Side-chain changes in a minibinder against the DM10 domain of human nucleoside diphosphate kinase homolog 7

Target DM10 domain: HSERFVFIAEWYDPNASLLRRYELLFYPGDGSVEMHDVKNHRTFLKRTKYDNLHLEDLFIGNKVNVFSRQLVLIDYGDQYTARQLGSRK

Starting binder, 93 residues: GFSKKEIEKLIEKFKKANKKRDIDDGDESLATDLFKLSHQMKSKEDKVKYEQALNAFINAIENYEETGDERFLDIADKKFAEAYKYLQILLAQ

The predicted pose of the binder on its target:
């Protein structure tokens, strides 16, 4: 079934010199990702397969790339993720 | 993957979204589908440059919506043209 992990991620927008926050969802069963704009409560990226993100990449402080957008994972996005992945570093 | 006809349809939606300055106007999946087109680009450099242009376009529109600063529309037009170039290359593959 569809286990998923949720992180809060920051992206630095170089054209506007602003930090933006997203929820980044990762589904390890099929390697898919989903992204939501936290401030505006809207979907940025609907669930889609993304081969270049793996479970071992998902820990607080890490930089990951999603469609050439570099995200810094700054926090867990839900209690399940914190419990399952919280000892990683 | 997307067929040639589906790519052409997505390009027309992208043009319309640029004119309206609204990537989600009437199609919540448009941004996602445009990003997914990068998977079909043969050149890794083209894939990255297309993704970067598309990211910059979307965020320029968002920054315009938040600030009202029309200089973000100039950025959006430049980045639209860059992304559009790579979509034309994709169609020619």

The site on the target spans several strands and their loops. Binder helix 2 lies against target Phe44, Leu45, Lys46, Thr48 and Phe67. Helix 3 runs from target Phe67 and Ser68, past Arg69 and Trp11, to Asp13 and Arg20, while helix 4 meets target Asn15 and Ala16.

All structures and outcomes here are computed predictions, and none has been confirmed by experiment. Each mutant is made from, and compared with, the best binder so far, called the parent. Its changes are kept only if it ranks higher.

The first mutant is V48S+E51L+N55M+I75N. In the parent, Glu51 hydrogen-bonds to target Ser68, and Asn55 to target Arg69 and the Phe67 backbone. Val48 grazes target Ser68, and Ile75 rests on target Asn15. The mutant ranks far lower, and the model cannot place it reliably on the target. Losing the hydrogen bonds from helix 3 is a plausible cause, though no single change can be blamed.

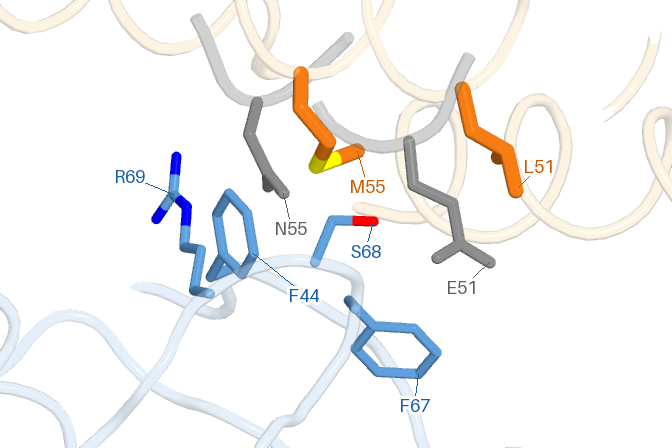
N55M and E51L near target Phe44, Phe67, Ser68 and Arg69, with old side chains in gray, new ones in orange and target residues in blue. Only one of the repeated predictions is pictured each time, with dashes for its possible hydrogen bonds; only those that persist from model to model count as bonds in the text.

S29Y enlarges a helix 2 serine that only just reaches target Lys46. The ranking is essentially unchanged. The tyrosine lies against that lysine, which also gains a salt bridge from binder Glu28, so extra contact here seems to add little.

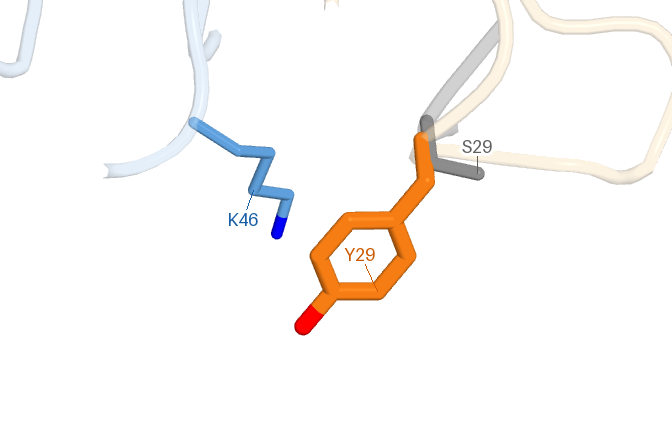
S29Y beside target Lys46.

In K36H+Q52N+I58F+E66Y, the old Ile58 contacts target Phe44 and Glu66 forms a salt bridge with target Arg20, while Lys36 and Gln52 merely brush the target. The result is a large predicted loss. His36 bonds to target Thr48, Phe58 stays against target Phe44, and Tyr66 trades the salt bridge for a hydrogen bond to target Lys39. The missing charge pair or the added bulk at position 58 may be responsible.

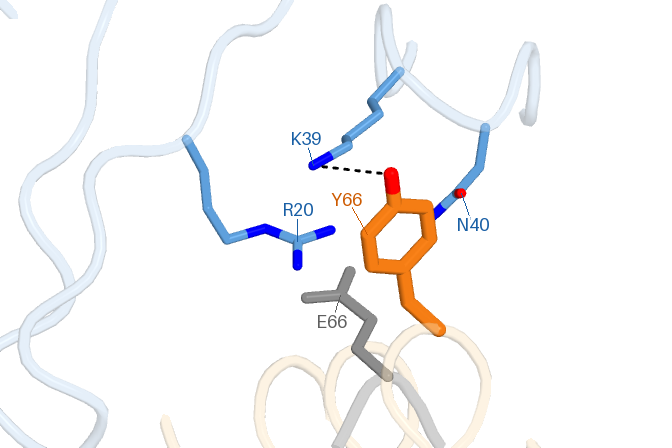
E66Y with target Arg20, Lys39 and Asn40.

F35Y+H39L+V48Q+E51N alters three residues that touch target Phe67, along with Val48 near target Ser68. By the model, binding is about as likely as before. Tyr35 exchanges target Phe44 for Leu45 and bonds to target Arg69, Leu39 keeps its contact, and Asn51 lacks the bonds to target Ser68. These gains and losses may cancel, or each may be minor.

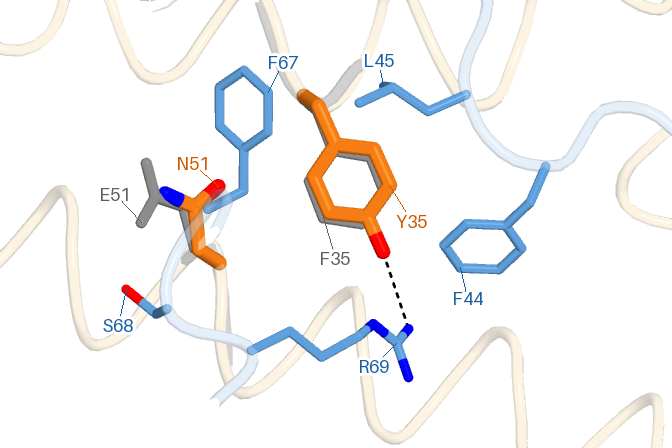
F35Y and E51N with target Phe44, Leu45, Phe67, Ser68 and Arg69.

N63W replaces a helix 3 asparagine that hydrogen-bonds to target Asp13 and Arg20. The change is expected to help, and this mutant becomes the parent. Trp63 still bonds to target Asp13 and spreads over target Ala16, Leu18, Leu19 and Arg20. The indole probably suits this spot because it retains a hydrogen-bond donor while covering much more nonpolar surface.

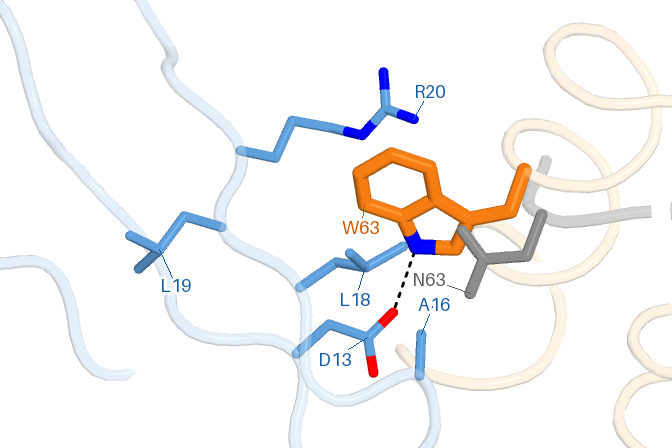
N63W with target Asp13, Ala16, Leu18, Leu19 and Arg20.

K19E+V48T+Y50F+W63N reverts that tryptophan and alters three binder residues with little or no target contact. It ranks lower. Asn63 bonds to target Asp13 and Arg20 but leaves the nonpolar patch uncovered, and binder Glu51 loses target Ser68. Removing the indole without adequate compensation is the likeliest explanation.

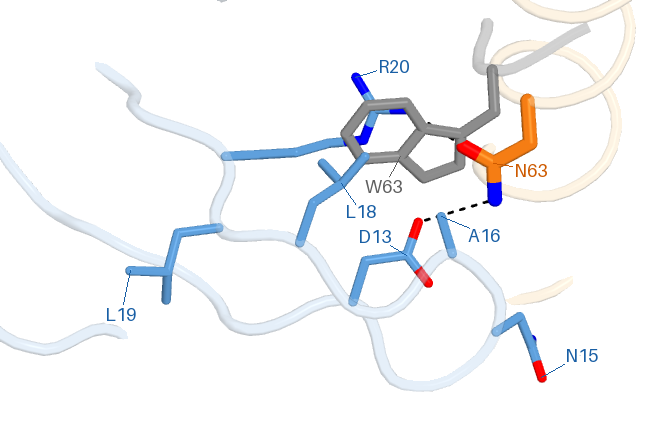
W63N with target Asp13, Asn15, Ala16, Leu18, Leu19 and Arg20.

T32Q lengthens a helix 2 threonine that nestles against target Leu45, Lys46 and Thr48 and bonds to the Lys46 backbone. This single change is expected to hurt greatly, and no dependable bound arrangement emerges. Threonine offers a hydroxyl and a methyl close to the helix, and glutamine is probably too long for so close an approach.

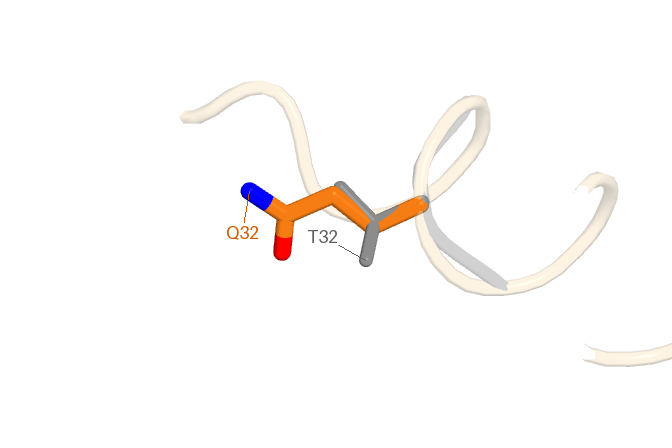
T32Q, with the parent superimposed on the mutant's pose.

In K16I+E62M+W63N+E65D, the tryptophan is replaced along with Glu62, which pairs with target Arg20 but lies near target Asp37, and Glu65, which pairs with target Arg42. Binder Lys16 is off the interface. The mutant ranks level with the parent. Met62 lies against target Arg20 and Asp37, Asn63 bonds to that arginine, and Asp65 makes no lasting contact. Relief of the repulsion from target Asp37 may offset the lost contacts.

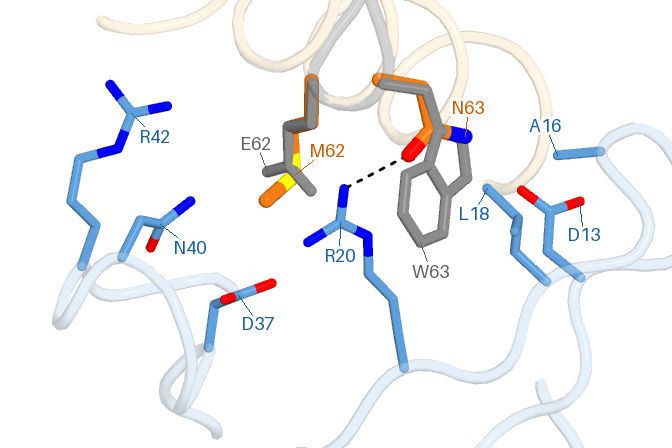
W63N and E62M with target Asp13, Ala16, Leu18, Arg20, Asp37, Asn40 and Arg42.

E28G+V48E+N59Q+W63N changes Glu28, bonded to target Thr43, and Asn59, which touches target Trp11 and bonds to target Tyr22 and Arg69, as well as binder Val48 and Trp63. By the model, it is much less likely to bind. Gln59 bonds to target Asp13 instead of its former partners, Gly28 makes only glancing contact, and binder Phe35 and Glu51 lose target Phe44 and Ser68, respectively. The longer amide at position 59 may unsettle the interface, compounding the loss of the indole.

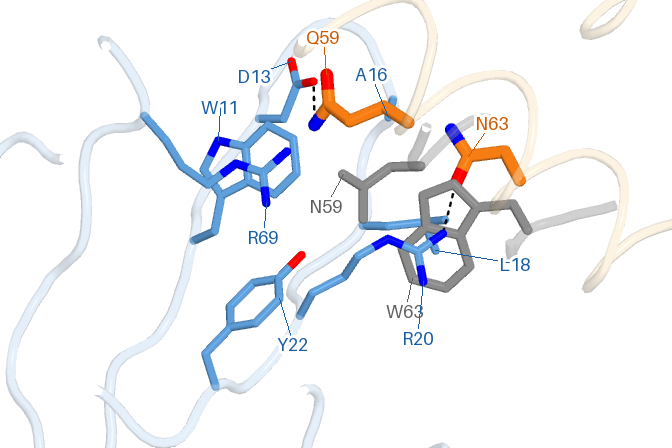
N59Q and W63N with target Trp11, Asp13, Arg20, Tyr22 and Arg69.

H39L+N59D+E62M+W63N combines changes at His39, which rests on target Phe67, Asn59 by target Arg69, and Glu62 and Trp63 by target Arg20. It is a predicted gain, and all four changes pass into the new parent. Asp59 forms a salt bridge with target Arg69, despite lying near target Asp13. Met62 touches target Asn40, Leu39 stays on target Phe67, and Asn63 bonds to target Asp13 and Arg20. The new charge pair and the removal of an acid near target Asp37 plausibly outweigh the indole, though their shares cannot be separated.

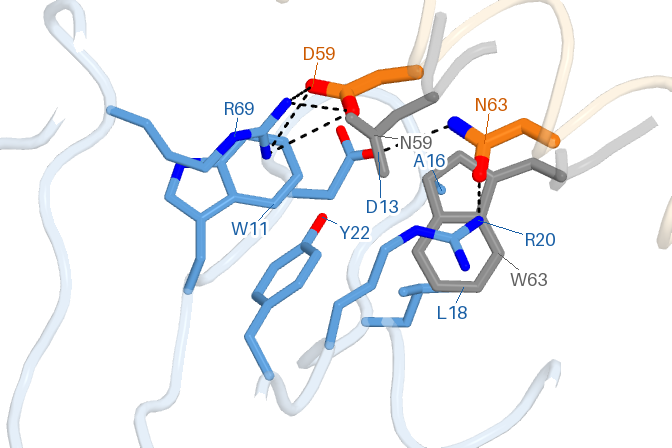
N59D and W63N with target Trp11, Asp13, Arg20, Tyr22 and Arg69.

Q52K puts a charge on a helix 3 position that skims target Ser68. The predicted effect is neutral. Lys52 makes fuller contact with the serine, but gains no charged partner, which may be why it adds nothing.

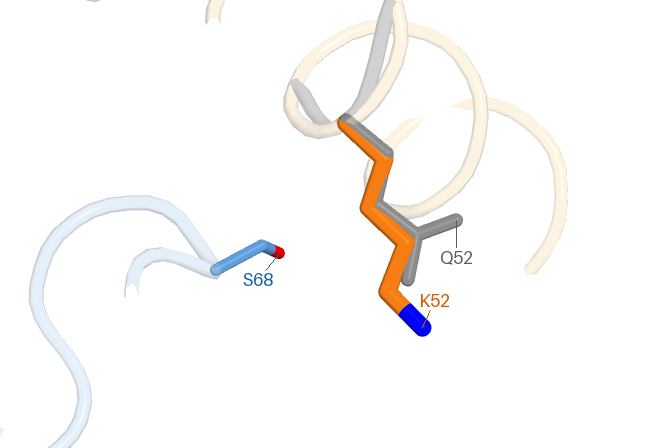
Q52K beside target Ser68.

D25K reverses the charge of a loop residue with no stable target contact. The rank hardly moves. Lys25 sits near the similarly charged target Arg42. Binder Ser29 gains a bond to target Lys46 while binder Asp27 and Glu28 lose their bonds to the target, suggesting an even trade.

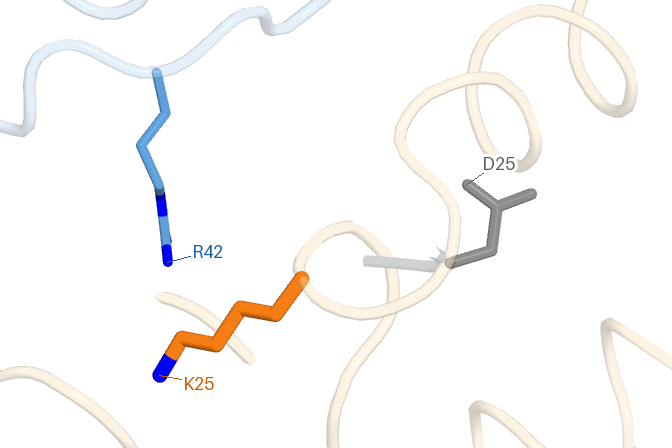
D25K near target Arg42, with the parent superimposed on the mutant's pose.

In D27Y+L39Q+E51Y+N55W, the old Asp27 bonds through its backbone to target Lys46, and the other three residues surround target Phe67, with Asn55 also bonded to target Arg69. The mutant ranks far lower. Trp55 contacts target Met35, Phe44 and Arg69 and bonds to the target backbone at Val66 and Phe67, but no longer to the arginine. Binder Phe35 loses target Phe44. The indole may crowd an already fitted region, although the other changes could contribute.

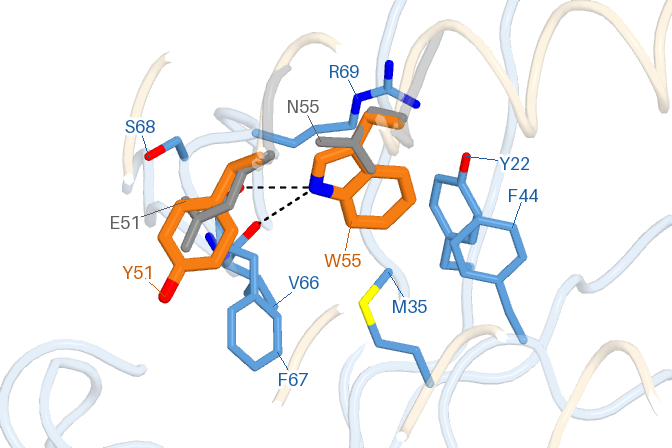
N55W and E51Y with target Met35, Phe44, Val66, Phe67, Ser68 and Arg69.

D25K+A31K+D69E+D74K alters Ala31, which scarcely reaches target Phe44 from helix 2, and three aspartates without lasting target contacts. By the model this mutant is more likely to bind, and it becomes the parent. Lys31 lies along target Phe44 and bonds to the target Thr43 backbone, Lys25 touches target Arg42, and Glu69 and Lys74 stay off the interface. Since D25K alone is neutral, Lys31, with its nonpolar stem and polar tip, is a reasonable candidate, but its effect is not isolated.

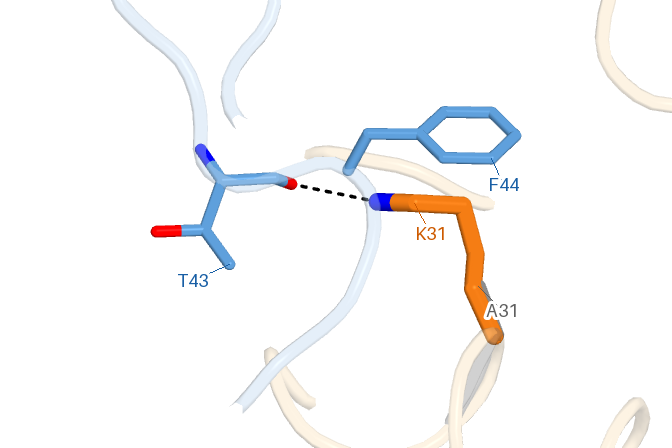
A31K with target Thr43 and Phe44.

E51M replaces the glutamate that lies against target Phe67 and bonds to both the side chain and backbone of target Ser68. Neither a gain nor a loss is predicted. Met51 touches both residues without the hydrogen bonds, which suggests that those bonds are dispensable when packing is preserved.

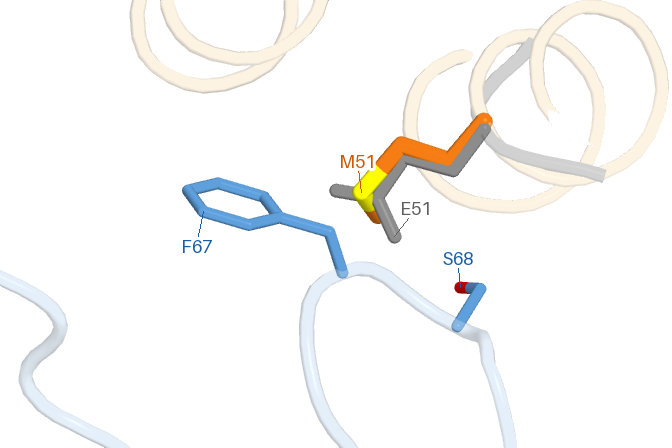
E51M with target Phe67 and Ser68.

L39G removes a helix 2 side chain that leans on target Phe67. The mutant ranks alongside the parent. Gly39 has no persistent contact, while binder Lys36 now meets target Thr48. The leucine appears to contribute little, perhaps because binder Phe35 and Glu51 also cover that ring.

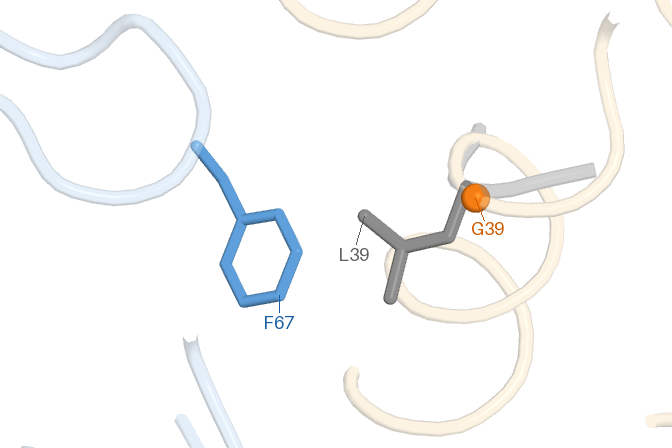
L39G beside target Phe67.

K25W+F35T+E51M+D59V changes Lys25 by target Arg42, Phe35 against target Phe44 and Phe67, Glu51 by target Ser68, and Asp59, paired with target Arg69. The predicted loss is large. Thr35 bonds to target Arg69 but misses target Phe44, Val59 touches target Trp11 and Arg20 with no salt bridge, and Trp25 finds no stable partner. As E51M alone is neutral, the lost aromatic ring and charge pair are the main suspects.

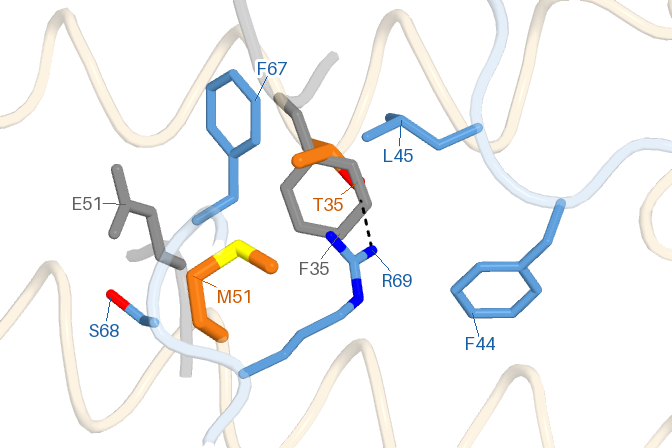
F35T and E51M with target Phe44, Leu45, Phe67, Ser68 and Arg69.

In K25D+K31M+E65K+T67S, the old Lys25 and Glu65 contact target Arg42, Lys31 meets target Thr43 and Phe44, and Thr67 is off the interface. Predicted binding stays about the same. Asp25 and Met31 lose contact and Lys65 faces a like charge, but binder Asp27 and Glu28 recover their bonds to target Lys46 and Thr43. This part of the binder seems to have alternative contacts of similar value.

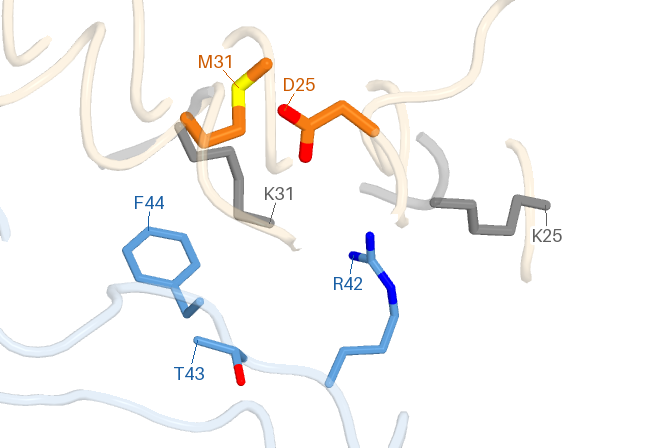
K31M and K25D with target Arg42, Thr43 and Phe44.

K25D+K31Q+V48I+M62E replaces the same two lysines, Val48 at the edge of target Ser68, and Met62, which in this parent rests on target Arg20. The ranking shows no clear difference. Gln31 bonds to the target Phe44 backbone, and Glu62 pairs with target Arg20 and bonds to target Asn40 while again lying near target Asp37. Attraction and repulsion at position 62 may roughly balance.

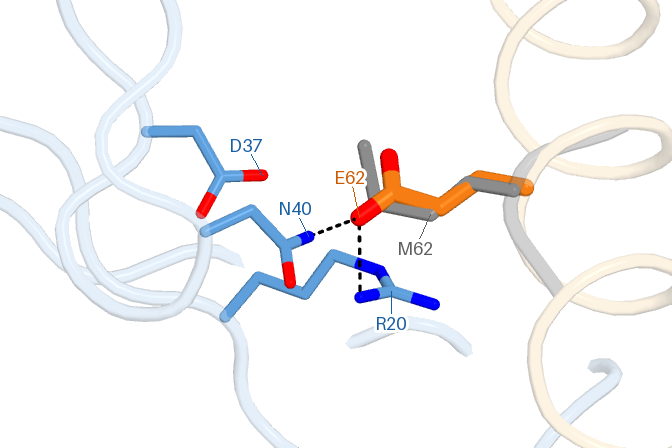
M62E with target Arg20, Asp37 and Asn40.

The best design overall carries D25K+A31K+H39L+N59D+E62M+D69E+D74K. It ranks far higher than the starting binder, and its interface is predicted with confidence.

Final binder: GFSKKEIEKLIEKFKKANKKRDIDKGDESLKTDLFKLSLQMKSKEDKVKYEQALNAFIDAIMNYEETGEERFLKIADKKFAEAYKYLQILLAQ

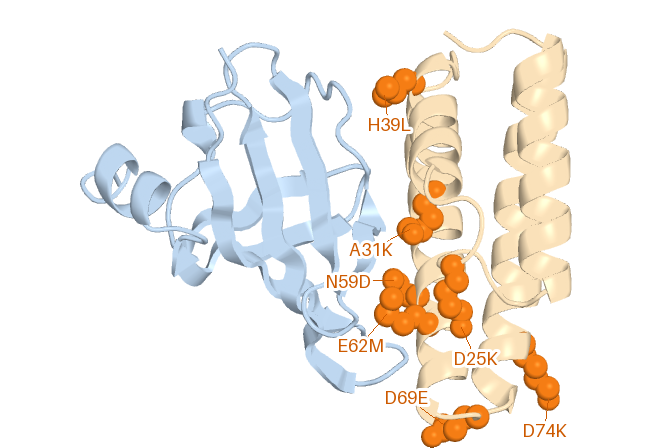
The final complex, with the target in pale blue, the binder in pale orange and side chains that differ from the start as orange spheres.

The predictions favor a binder with compact polar residues and an aromatic ring at the center of its interface. The clearest case is Thr32, bonded to the target Lys46 backbone, where glutamine alone brings a large predicted loss. Combined changes point to an aromatic residue at position 35 against target Phe67, Asn55 bridging the target Phe67 backbone and Arg69, and Asp59 paired with that arginine. They also support keeping Ile58 on target Phe44 and Glu66 by target Arg20. At binder position 63, tryptophan is the only single change with a predicted gain, although the final binder has asparagine and Trp63 is untested alongside Asp59.

The model is more permissive elsewhere on the binder. Position 62 accepts methionine or glutamate, position 31 accepts lysine, methionine or glutamine in the combinations tried, and single changes at 25, 29, 39, 51 and 52 make little difference. The predictions argue against longer or bulkier side chains at 32, 55, 58 and 59, a small one at 35, and giving up the acids at 59 and 66 for valine and tyrosine, bearing in mind that only the loss at position 32 is traced to one change.